# Substitutions in a nanobody against an ImmA/IrrE family metallo-endopeptidase

The target is a bacterial ImmA/IrrE family metallo-endopeptidase, or possibly one domain of it.

Target sequence: MGFRLSNNRYEEIKEIVVELFIKYDVKCIPINGFELASKMGIKVIPYSSYTEKIQKLMMKRSKDGFFVEKTEGEFYIYYNDTMNYGRINNTILHEIGHIVLDHTEESELAEAEVNFFAKYALVPPVLVYKLNINSPNKISE

Starting nanobody, numbered sequentially along the chain: QVQLQESGGGLVQPGGSLRLSCAASGTSVGDLAMGWYRQAPGKERELVASISPSGSTRYAESVEGRFTISRDNVKNTLYLQMNSLKPEDTAMYYCRDILFGSWGQGTQVTVSS

Predicted structure:
Amino acid sequence: MGFRLSNNRYEEIKEIVVELFIKYDVKCIPINGFELASKMGIKVIPYSSYTEKIQKLMMKRSKDGFFVEKTEGEFYIYYNDTMNYGRINNTILHEIGHIVLDHTEESELAEAEVNFFAKYALVPPVLVYKLNINSPNKISE
Amino acid sequence: QVQLQESGGGLVQPGGSLRLSCAASGTSVGDLAMGWYRQAPGKERELVASISPSGSTRYAESVEGRFTISRDNVKNTLYLQMNSLKPEDTAMYYCRDILFGSWGQGTQVTVSS
Repeated sequence: MGFRLSNNRYEEIKEIVVELFIKYDVKCIPINGFELASKMGIKVIPYSSYTEKIQKLMMKRSKDGFFVEKTEGEFYIYYNDTMNYGRINNTILHEIGHIVLDHTEESELAEAEVNFFAKYALVPPVLVYKLNINSPNKISE
Repeated sequence: QVQLQESGGGLVQPGGSLRLSCAASGTSVGDLAMGWYRQAPGKERELVASISPSGSTRYAESVEGRFTISRDNVKNTLYLQMNSLKPEDTAMYYCRDILFGSWGQGTQVTVSS
């Protein structure tokens, strides 16, 4: 991905992540994308839930995952559950990023935004302060 | 990627009927969850009717008993039969592959005397 965002846009996305974590009371790092999606009311469904024929179509659409808004506010994330946990977790956060940033079309700009969203969500400095890092026991949780 | 093209919209009097068609390419409509959505001016897009791969259908309360969703797997086409049309049914109607999220371009339905 060679597309770069403006400095203002990077800061906006950081603020969006912080506001999201506050809204849904995210308490742990590294963040669990499944737990965040659940708190947001987003359905998360593995490709393996479907027939082999449909799984092939899903793999053709994306090797990692994608989201669909079925009705207003009703979001589904589908993911390739043959991947390792780290990749699955990043995929779910990536799709959450598309939903939160209100991406309606695929573009290099949208992918650059969500790639940054997902990276920042995994290790946000403000979440470390919120978890009260002066207490060593809280960091290990 | 599935490509979808709607047709069959137009101007119709209250109480009239229209049949919308959605020609699909790139995959079989029989393999997908498919639906018809509509968007009236100033309103959000809403689901009107859906059909699952197994053939199970669902309808918005506002159209149940008046609209019928169906498909023809040989022609690879989704249909919406709209009977007893009312002015409040006036909207842009869209065909959609609900599983993968692909949209058609839309066809206008206007119910006016």

All structures and outcomes here are predictions, not measurements, and real binding may differ.

## Trial 1

Does Asp31Glu/Leu99Val damage the predicted interface of the starting nanobody?

No, it likely benefits binding, and the variant becomes the reference, the best design so far. The starting nanobody has no reliable placement on the target. Now Glu31 in CDR1 hydrogen-bonds to target Thr51 and rests against Ile54, while Val99 in CDR3 meets target Tyr50 and Tyr78. Glutamate's longer reach and valine's compact hydrophobic shape may both help, but their effects cannot be separated.

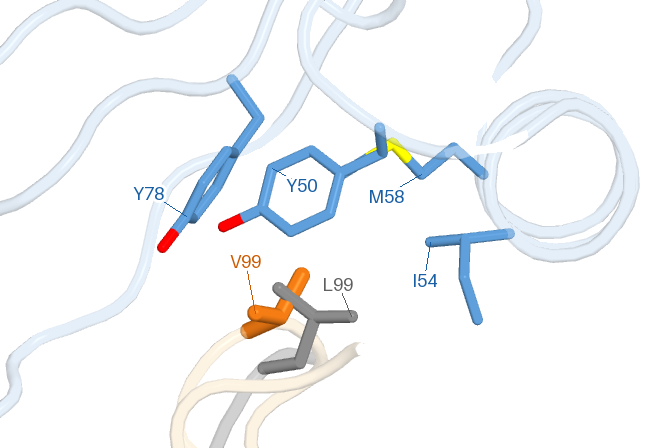
Leu99Val is shown with the old side chain in gray, the new one in orange, and target Tyr50, Ile54, Met58 and Tyr78 in blue. Throughout, dashed lines are the polar contacts of just the one model drawn; the text follows the consensus of the predictions, so the two can differ.

## Trial 2

Is the Ser50Lys variant expected to bind worse than the reference?

Yes, far worse. Ser50 in the binder's CDR2 only grazes target Lys70, and with lysine there the complex cannot be modelled with confidence. A long, positively charged side chain may crowd and repel the target's own lysine.

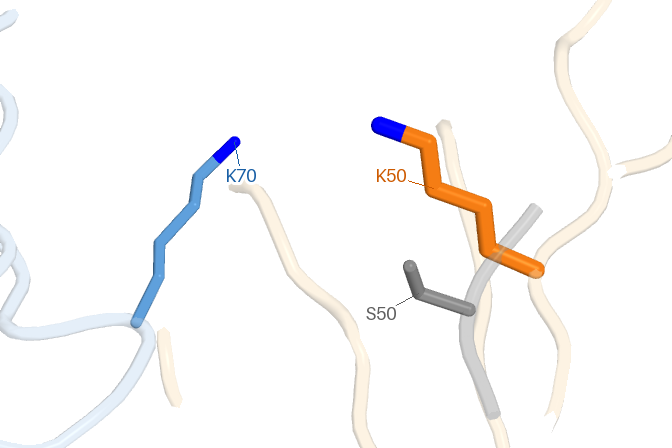
Ser50Lys is shown beside target Lys70.

## Trial 3

Is there any predicted binding benefit from Ser28Phe/Ile98Leu?

Yes, and this variant becomes the reference. Ser28 in CDR1 merely brushes target Lys53, whereas Phe28 lies across Lys53, Ile54 and Leu57, a helical surface suited to a broad hydrophobic ring. Leu98 in CDR3 keeps isoleucine's contact with target Lys70.

Elsewhere, binder Glu31 gains a salt bridge to target Lys53, and binder Leu32 and Leu47 reach target Tyr50 and Thr71, respectively. Binder Arg58 loses both a salt bridge to target Glu74 and an unfavorable approach to Lys70. The ring is a plausible contributor, though neither substitution is isolated here.

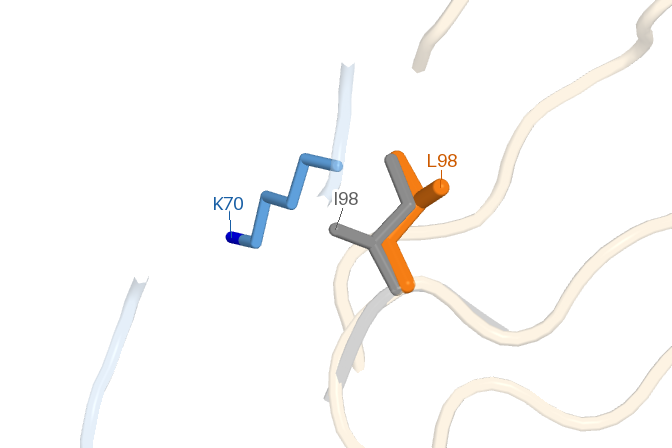
Ile98Leu is shown beside target Lys70.

## Trial 4

Does Leu32Pro/Phe100Tyr give the target a stronger predicted partner than the reference?

No, a much weaker one. In the reference, Leu32 in CDR1 contacts target Tyr50 and Ile54, and Phe100 in CDR3 nestles among target Leu57, Met58, Arg61 and Phe66. The variant has no dependable placement. Proline may distort the loop, or tyrosine's hydroxyl may suit the largely hydrophobic site poorly.

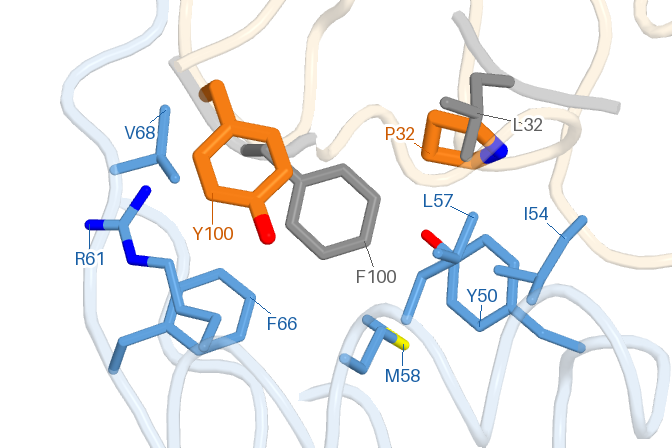
Leu32Pro/Phe100Tyr is shown with target Tyr50, Ile54, Leu57, Met58, Arg61, Phe66 and Val68.

## Trial 5

Is the Ser52Phe variant predicted to be a stronger binder?

No, it is a weaker one in the model. Neither serine nor phenylalanine at this CDR2 position makes a lasting contact with the target, so the contacts do not explain the decline.

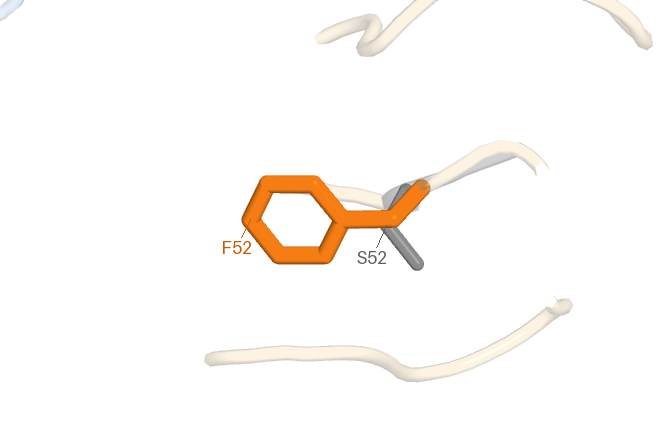
Ser52Phe is shown with no target residue near enough to draw.

## Trial 6

Does Val99Ala/Phe100Tyr damage the modelled interface?

Yes, binding likely suffers greatly, and the binder's position becomes uncertain. Alanine offers less surface than Val99 to target Tyr50 and Tyr78, while tyrosine again brings a polar group to the site of binder Phe100. Both Tyr100 variants fare badly, which casts suspicion on the hydroxyl, but each also carries another substitution.

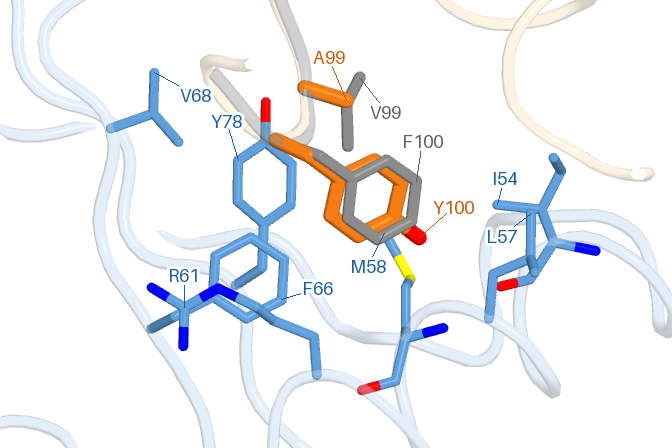
Val99Ala/Phe100Tyr, laid onto the reference's pose, is shown with target Ile54, Leu57, Met58, Arg61, Phe66, Val68 and Tyr78.

## Trial 7

Is the Glu31Ser/Leu98Phe variant expected to bind worse?

Yes, much worse, and no trustworthy complex emerges. Binder Glu31 supplies a hydrogen bond to target Thr51 and a salt bridge to Lys53, and serine has neither its reach nor its charge. Phenylalanine may also fit less well than binder Leu98 against target Lys70. Either change could be responsible.

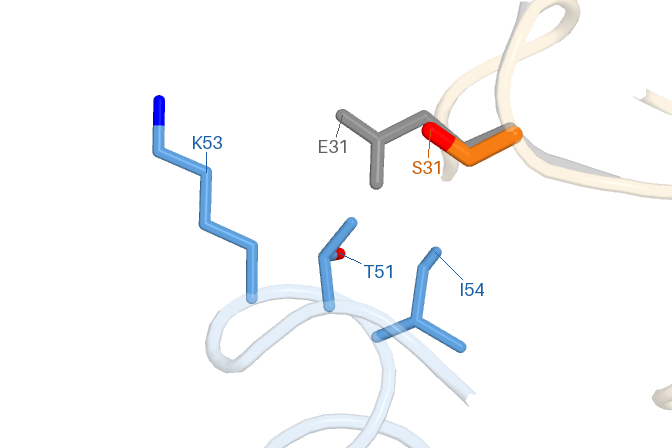
Glu31Ser is shown with target Thr51, Lys53 and Ile54.

## Trial 8

Does Phe28Gln/Ala33Trp bring any predicted binding benefit?

None; it is a large liability in the model. Gln28 only skims target Lys53, giving up the ring's contacts with Ile54 and Leu57. Trp33 in CDR1, for all its bulk, engages target Lys70 no more than alanine does. Binder Glu31, Leu32 and Phe100 also lose close contact with target Thr51, Tyr50 and Arg61, respectively, suggesting a wider loosening.

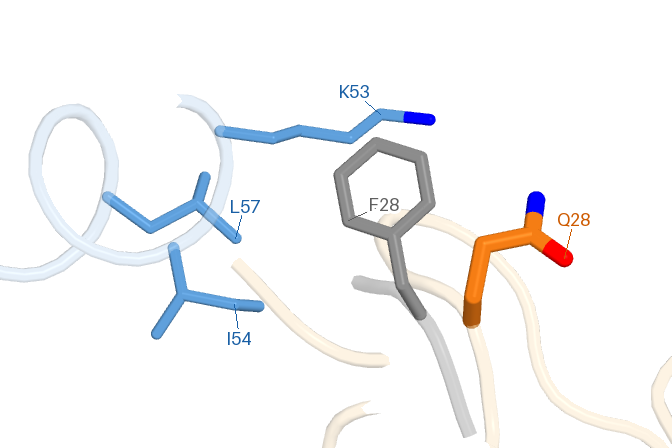
Phe28Gln is shown with target Lys53, Ile54 and Leu57.

## Trial 9

Does Phe28Leu/Glu31Asn make a stronger predicted partner for the target?

No, a far weaker one, which cannot be placed reliably. Both binder positions face target Lys53 and Ile54 in the reference. Leucine is hydrophobic but lacks the ring's flat face, and the shorter, neutral asparagine cannot form glutamate's salt bridge. Together they probably weaken CDR1's hold on this helix.

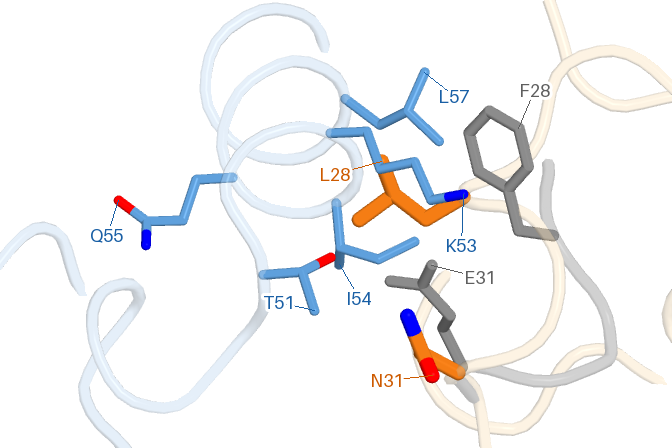
Phe28Leu/Glu31Asn, laid onto the reference's pose, is shown with target Thr51, Lys53, Ile54, Gln55 and Leu57.

## Trial 10

Is the Gly26Pro/Ala33Val variant expected to be a stronger binder?

No, it is predicted to be weaker. Pro26 in CDR1 loses glycine's faint contact with target Leu57, and Val33 remains at the fringe of target Lys70. Binder Phe28 slips off target Ile54 and Leu57, and binder Glu31 loses its salt bridge, although binder Arg58 regains its own with target Glu74. Proline's restricted backbone may reshape CDR1, but valine could contribute too.

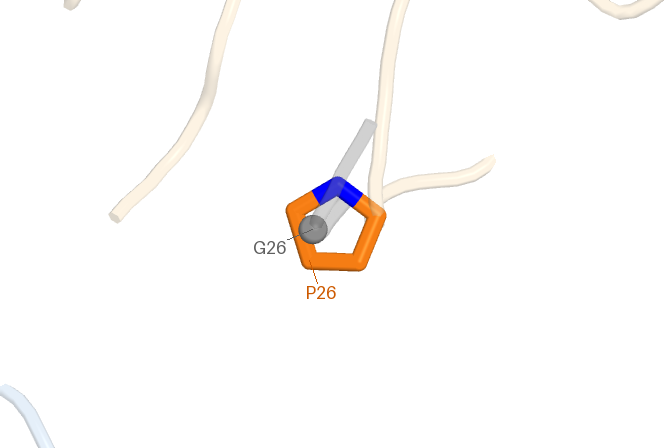
Gly26Pro is shown with no target residue within drawing range.

## Trial 11

Does Phe28Thr/Val99Ile harm the predicted interface?

Yes, binding likely suffers severely. Thr28 keeps only a glancing contact with target Lys53, and Ile99, though larger than valine, retains target Tyr50 but loses Tyr78. Binder Glu31 loses its salt bridge and its snug fit against target Thr51, while binder Leu32 leaves Tyr50. The fit seems disturbed in both loops.

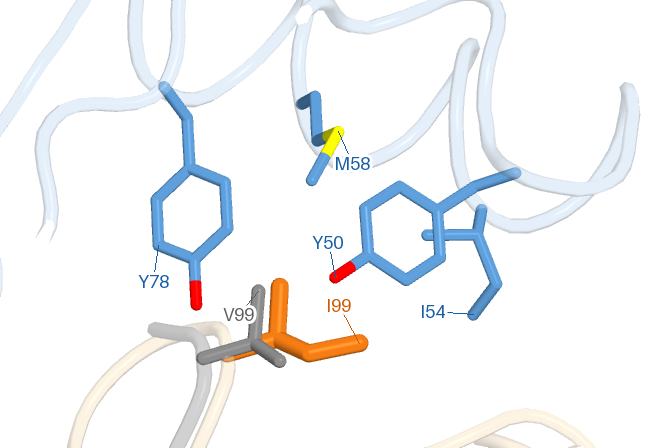
Val99Ile is shown with target Tyr50, Ile54, Met58 and Tyr78.

## Trial 12

Is the Leu98Trp/Val99Leu variant predicted to bind worse?

Yes, far worse. Trp98 keeps the contact with target Lys70 and adds a backbone hydrogen bond to it. Leu99 reaches target Met58 as well as Tyr50 and Tyr78. Only binder Leu47's contact with target Thr71 is lost, so the contacts do not account for such a drop. The larger side chains may strain CDR3.

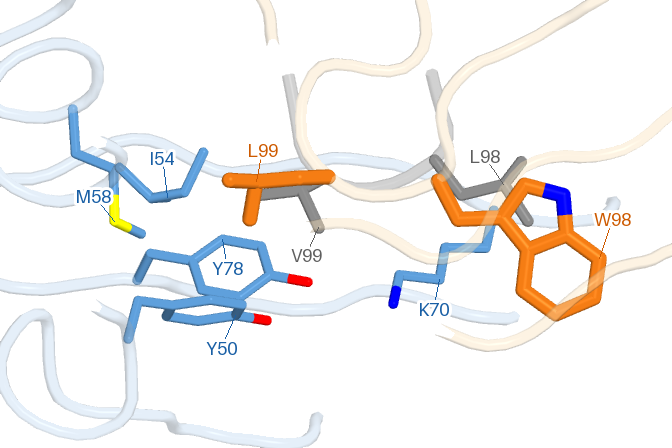
Leu98Trp/Val99Leu is shown with target Tyr50, Ile54, Met58, Lys70 and Tyr78.

## Trial 13

Is any binding benefit expected from Gly26Leu?

None; it is a predicted liability. Leucine gets no more purchase on target Leu57 than glycine does. Meanwhile binder Glu31 loses its salt bridge, and binder Leu32 and Phe100 lose target Tyr50 and Arg61, respectively. Taken with the proline variant, this suggests that CDR1 relies on glycine's backbone freedom to position its other residues.

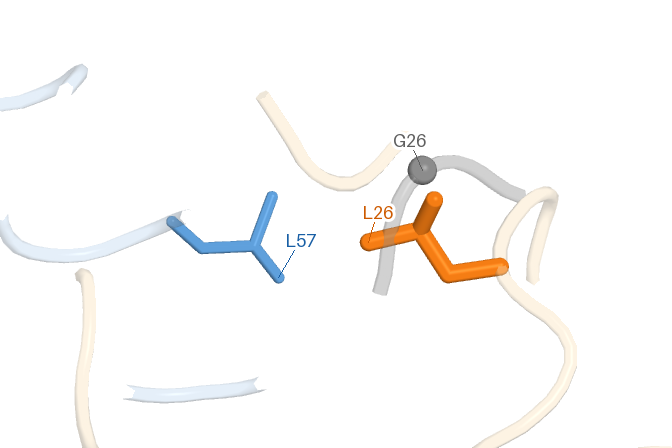
Gly26Leu is shown beside target Leu57.

## Trial 14

Does Phe28Thr alone give the target a stronger predicted partner?

No, a weaker one. Threonine hydrogen-bonds to target Lys53 but abandons Ile54 and Leu57. Binder Arg58 recovers its salt bridge to target Glu74, while binder Glu31, Leu32 and Phe100 suffer the same losses as in trial 13. This isolates position 28 and suggests that a small polar group cannot replace the ring's coverage of the helix.

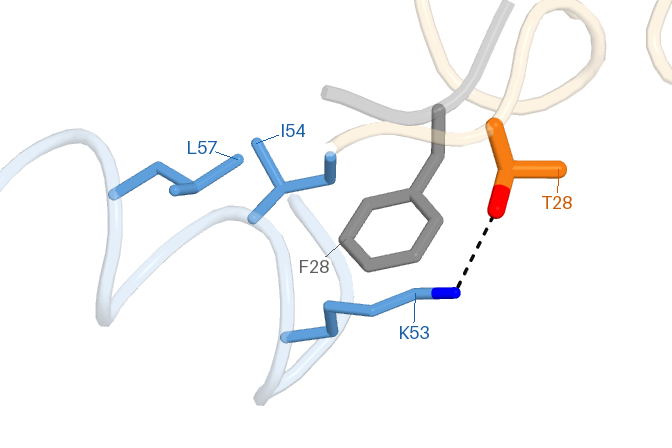
Phe28Thr is shown with target Lys53, Ile54 and Leu57.

## Trial 15

Is the Leu32Ser variant predicted to be a stronger binder?

Yes, stronger in the model, and it becomes the reference. Serine gives up leucine's contact with target Tyr50 and only brushes Ile54. However, binder Pro53 in CDR2 now rests on Tyr50, and binder Phe100 exchanges its packing against target Arg61 for a backbone hydrogen bond to it. A small side chain here may let the neighboring loops settle more favorably.

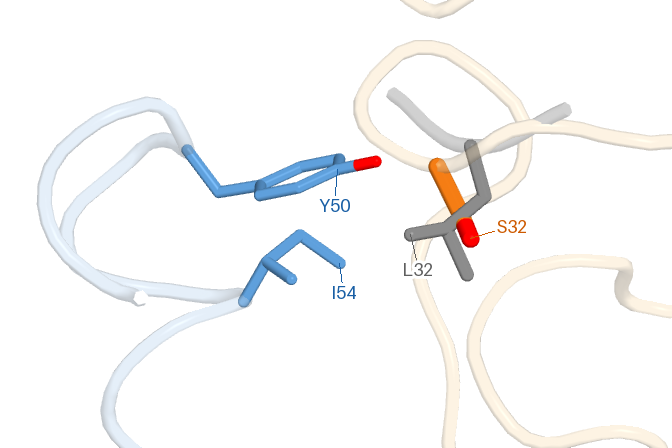
Leu32Ser is shown with target Tyr50 and Ile54.

## Trial 16

Does Phe28Tyr/Gly101Ile damage the modelled interface?

Yes, binding likely suffers a great deal. Tyr28 preserves the ring's contacts with target Lys53, Ile54 and Leu57. Ile101 in CDR3 presses against target Val68 and Lys70, where glycine only skims Val68, but binder Arg96 loses its hydrogen bond to the backbone of target Glu69. Isoleucine may push CDR3 out of register with this strand, though tyrosine's hydroxyl cannot be ruled out.

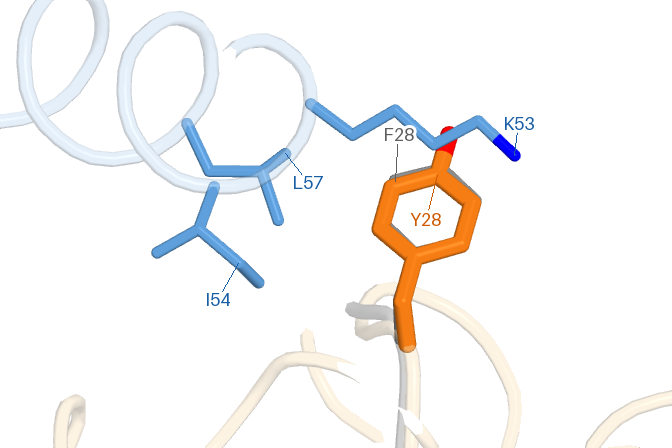
Phe28Tyr is shown with target Lys53, Ile54 and Leu57.

## Trial 17

Is the Ser32Asn/Val99Leu variant expected to bind worse?

Yes, much worse. Asn32, like serine, makes only slight contact with target Ile54, and Leu99 again adds target Met58 to Tyr50 and Tyr78. Yet binder Phe28, Glu31 and Pro53 lose close contact with target Ile54, Thr51 and Tyr50, respectively. Extra bulk at either substituted position may disturb the fit around them.

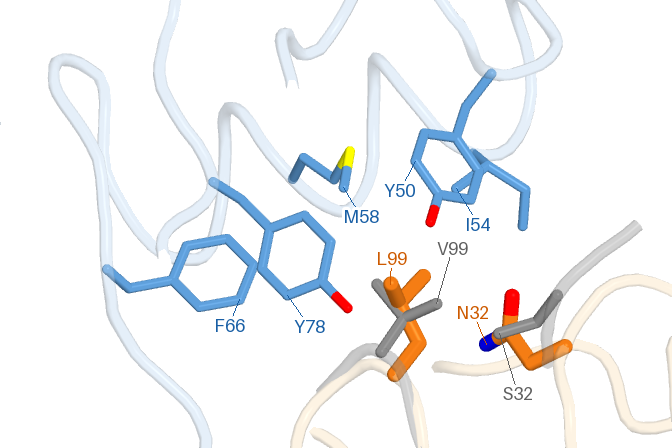
Ser32Asn/Val99Leu is shown with target Tyr50, Ile54, Met58, Phe66 and Tyr78.

## The overall best design

The best design comes from trial 15 and carries Ser28Phe/Asp31Glu/Leu32Ser/Ile98Leu/Leu99Val. It is predicted to bind far better than the starting nanobody, with a confidently modelled interface.

Its sequence: QVQLQESGGGLVQPGGSLRLSCAASGTFVGESAMGWYRQAPGKERELVASISPSGSTRYAESVEGRFTISRDNVKNTLYLQMNSLKPEDTAMYYCRDLVFGSWGQGTQVTVSS

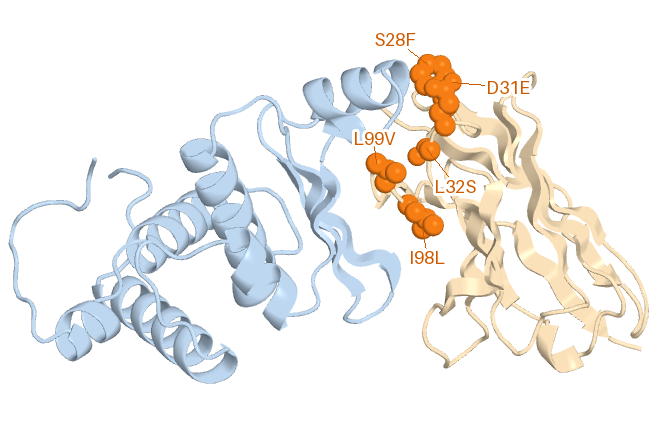
The whole complex is shown with the target in pale blue, the binder in pale orange, and side chains that differ from the start as orange spheres.

## What this target wants from a binder

Along the target's helix, the predictions favor phenylalanine at binder position 28, covering Lys53, Ile54 and Leu57, and glutamate at position 31, pairing with Thr51 and Lys53. They favor a small serine at position 32, which seems to let binder Pro53 meet target Tyr50.

In CDR3, they favor closely fitted hydrophobic side chains: Leu98 against target Lys70, Val99 against target Tyr50 and Tyr78, and Phe100 among target Ile54, Leu57, Met58 and Phe66. These preferences are less certain because each position changes only in paired substitutions. Binder Arg96 and framework Tyr37 supply hydrogen bonds to the target strand's backbone, Arg96 at Glu69 and both at Lys70.

The predictions argue against lysine at binder position 50, phenylalanine at 52, and losing Gly26 or the ring at 28. More tentatively, they disfavor tyrosine at 100, short neutral residues at 31, and added bulk at 33, 98, 99 or 101. A larger side chain can gain contacts of its own while the design as a whole fares worse.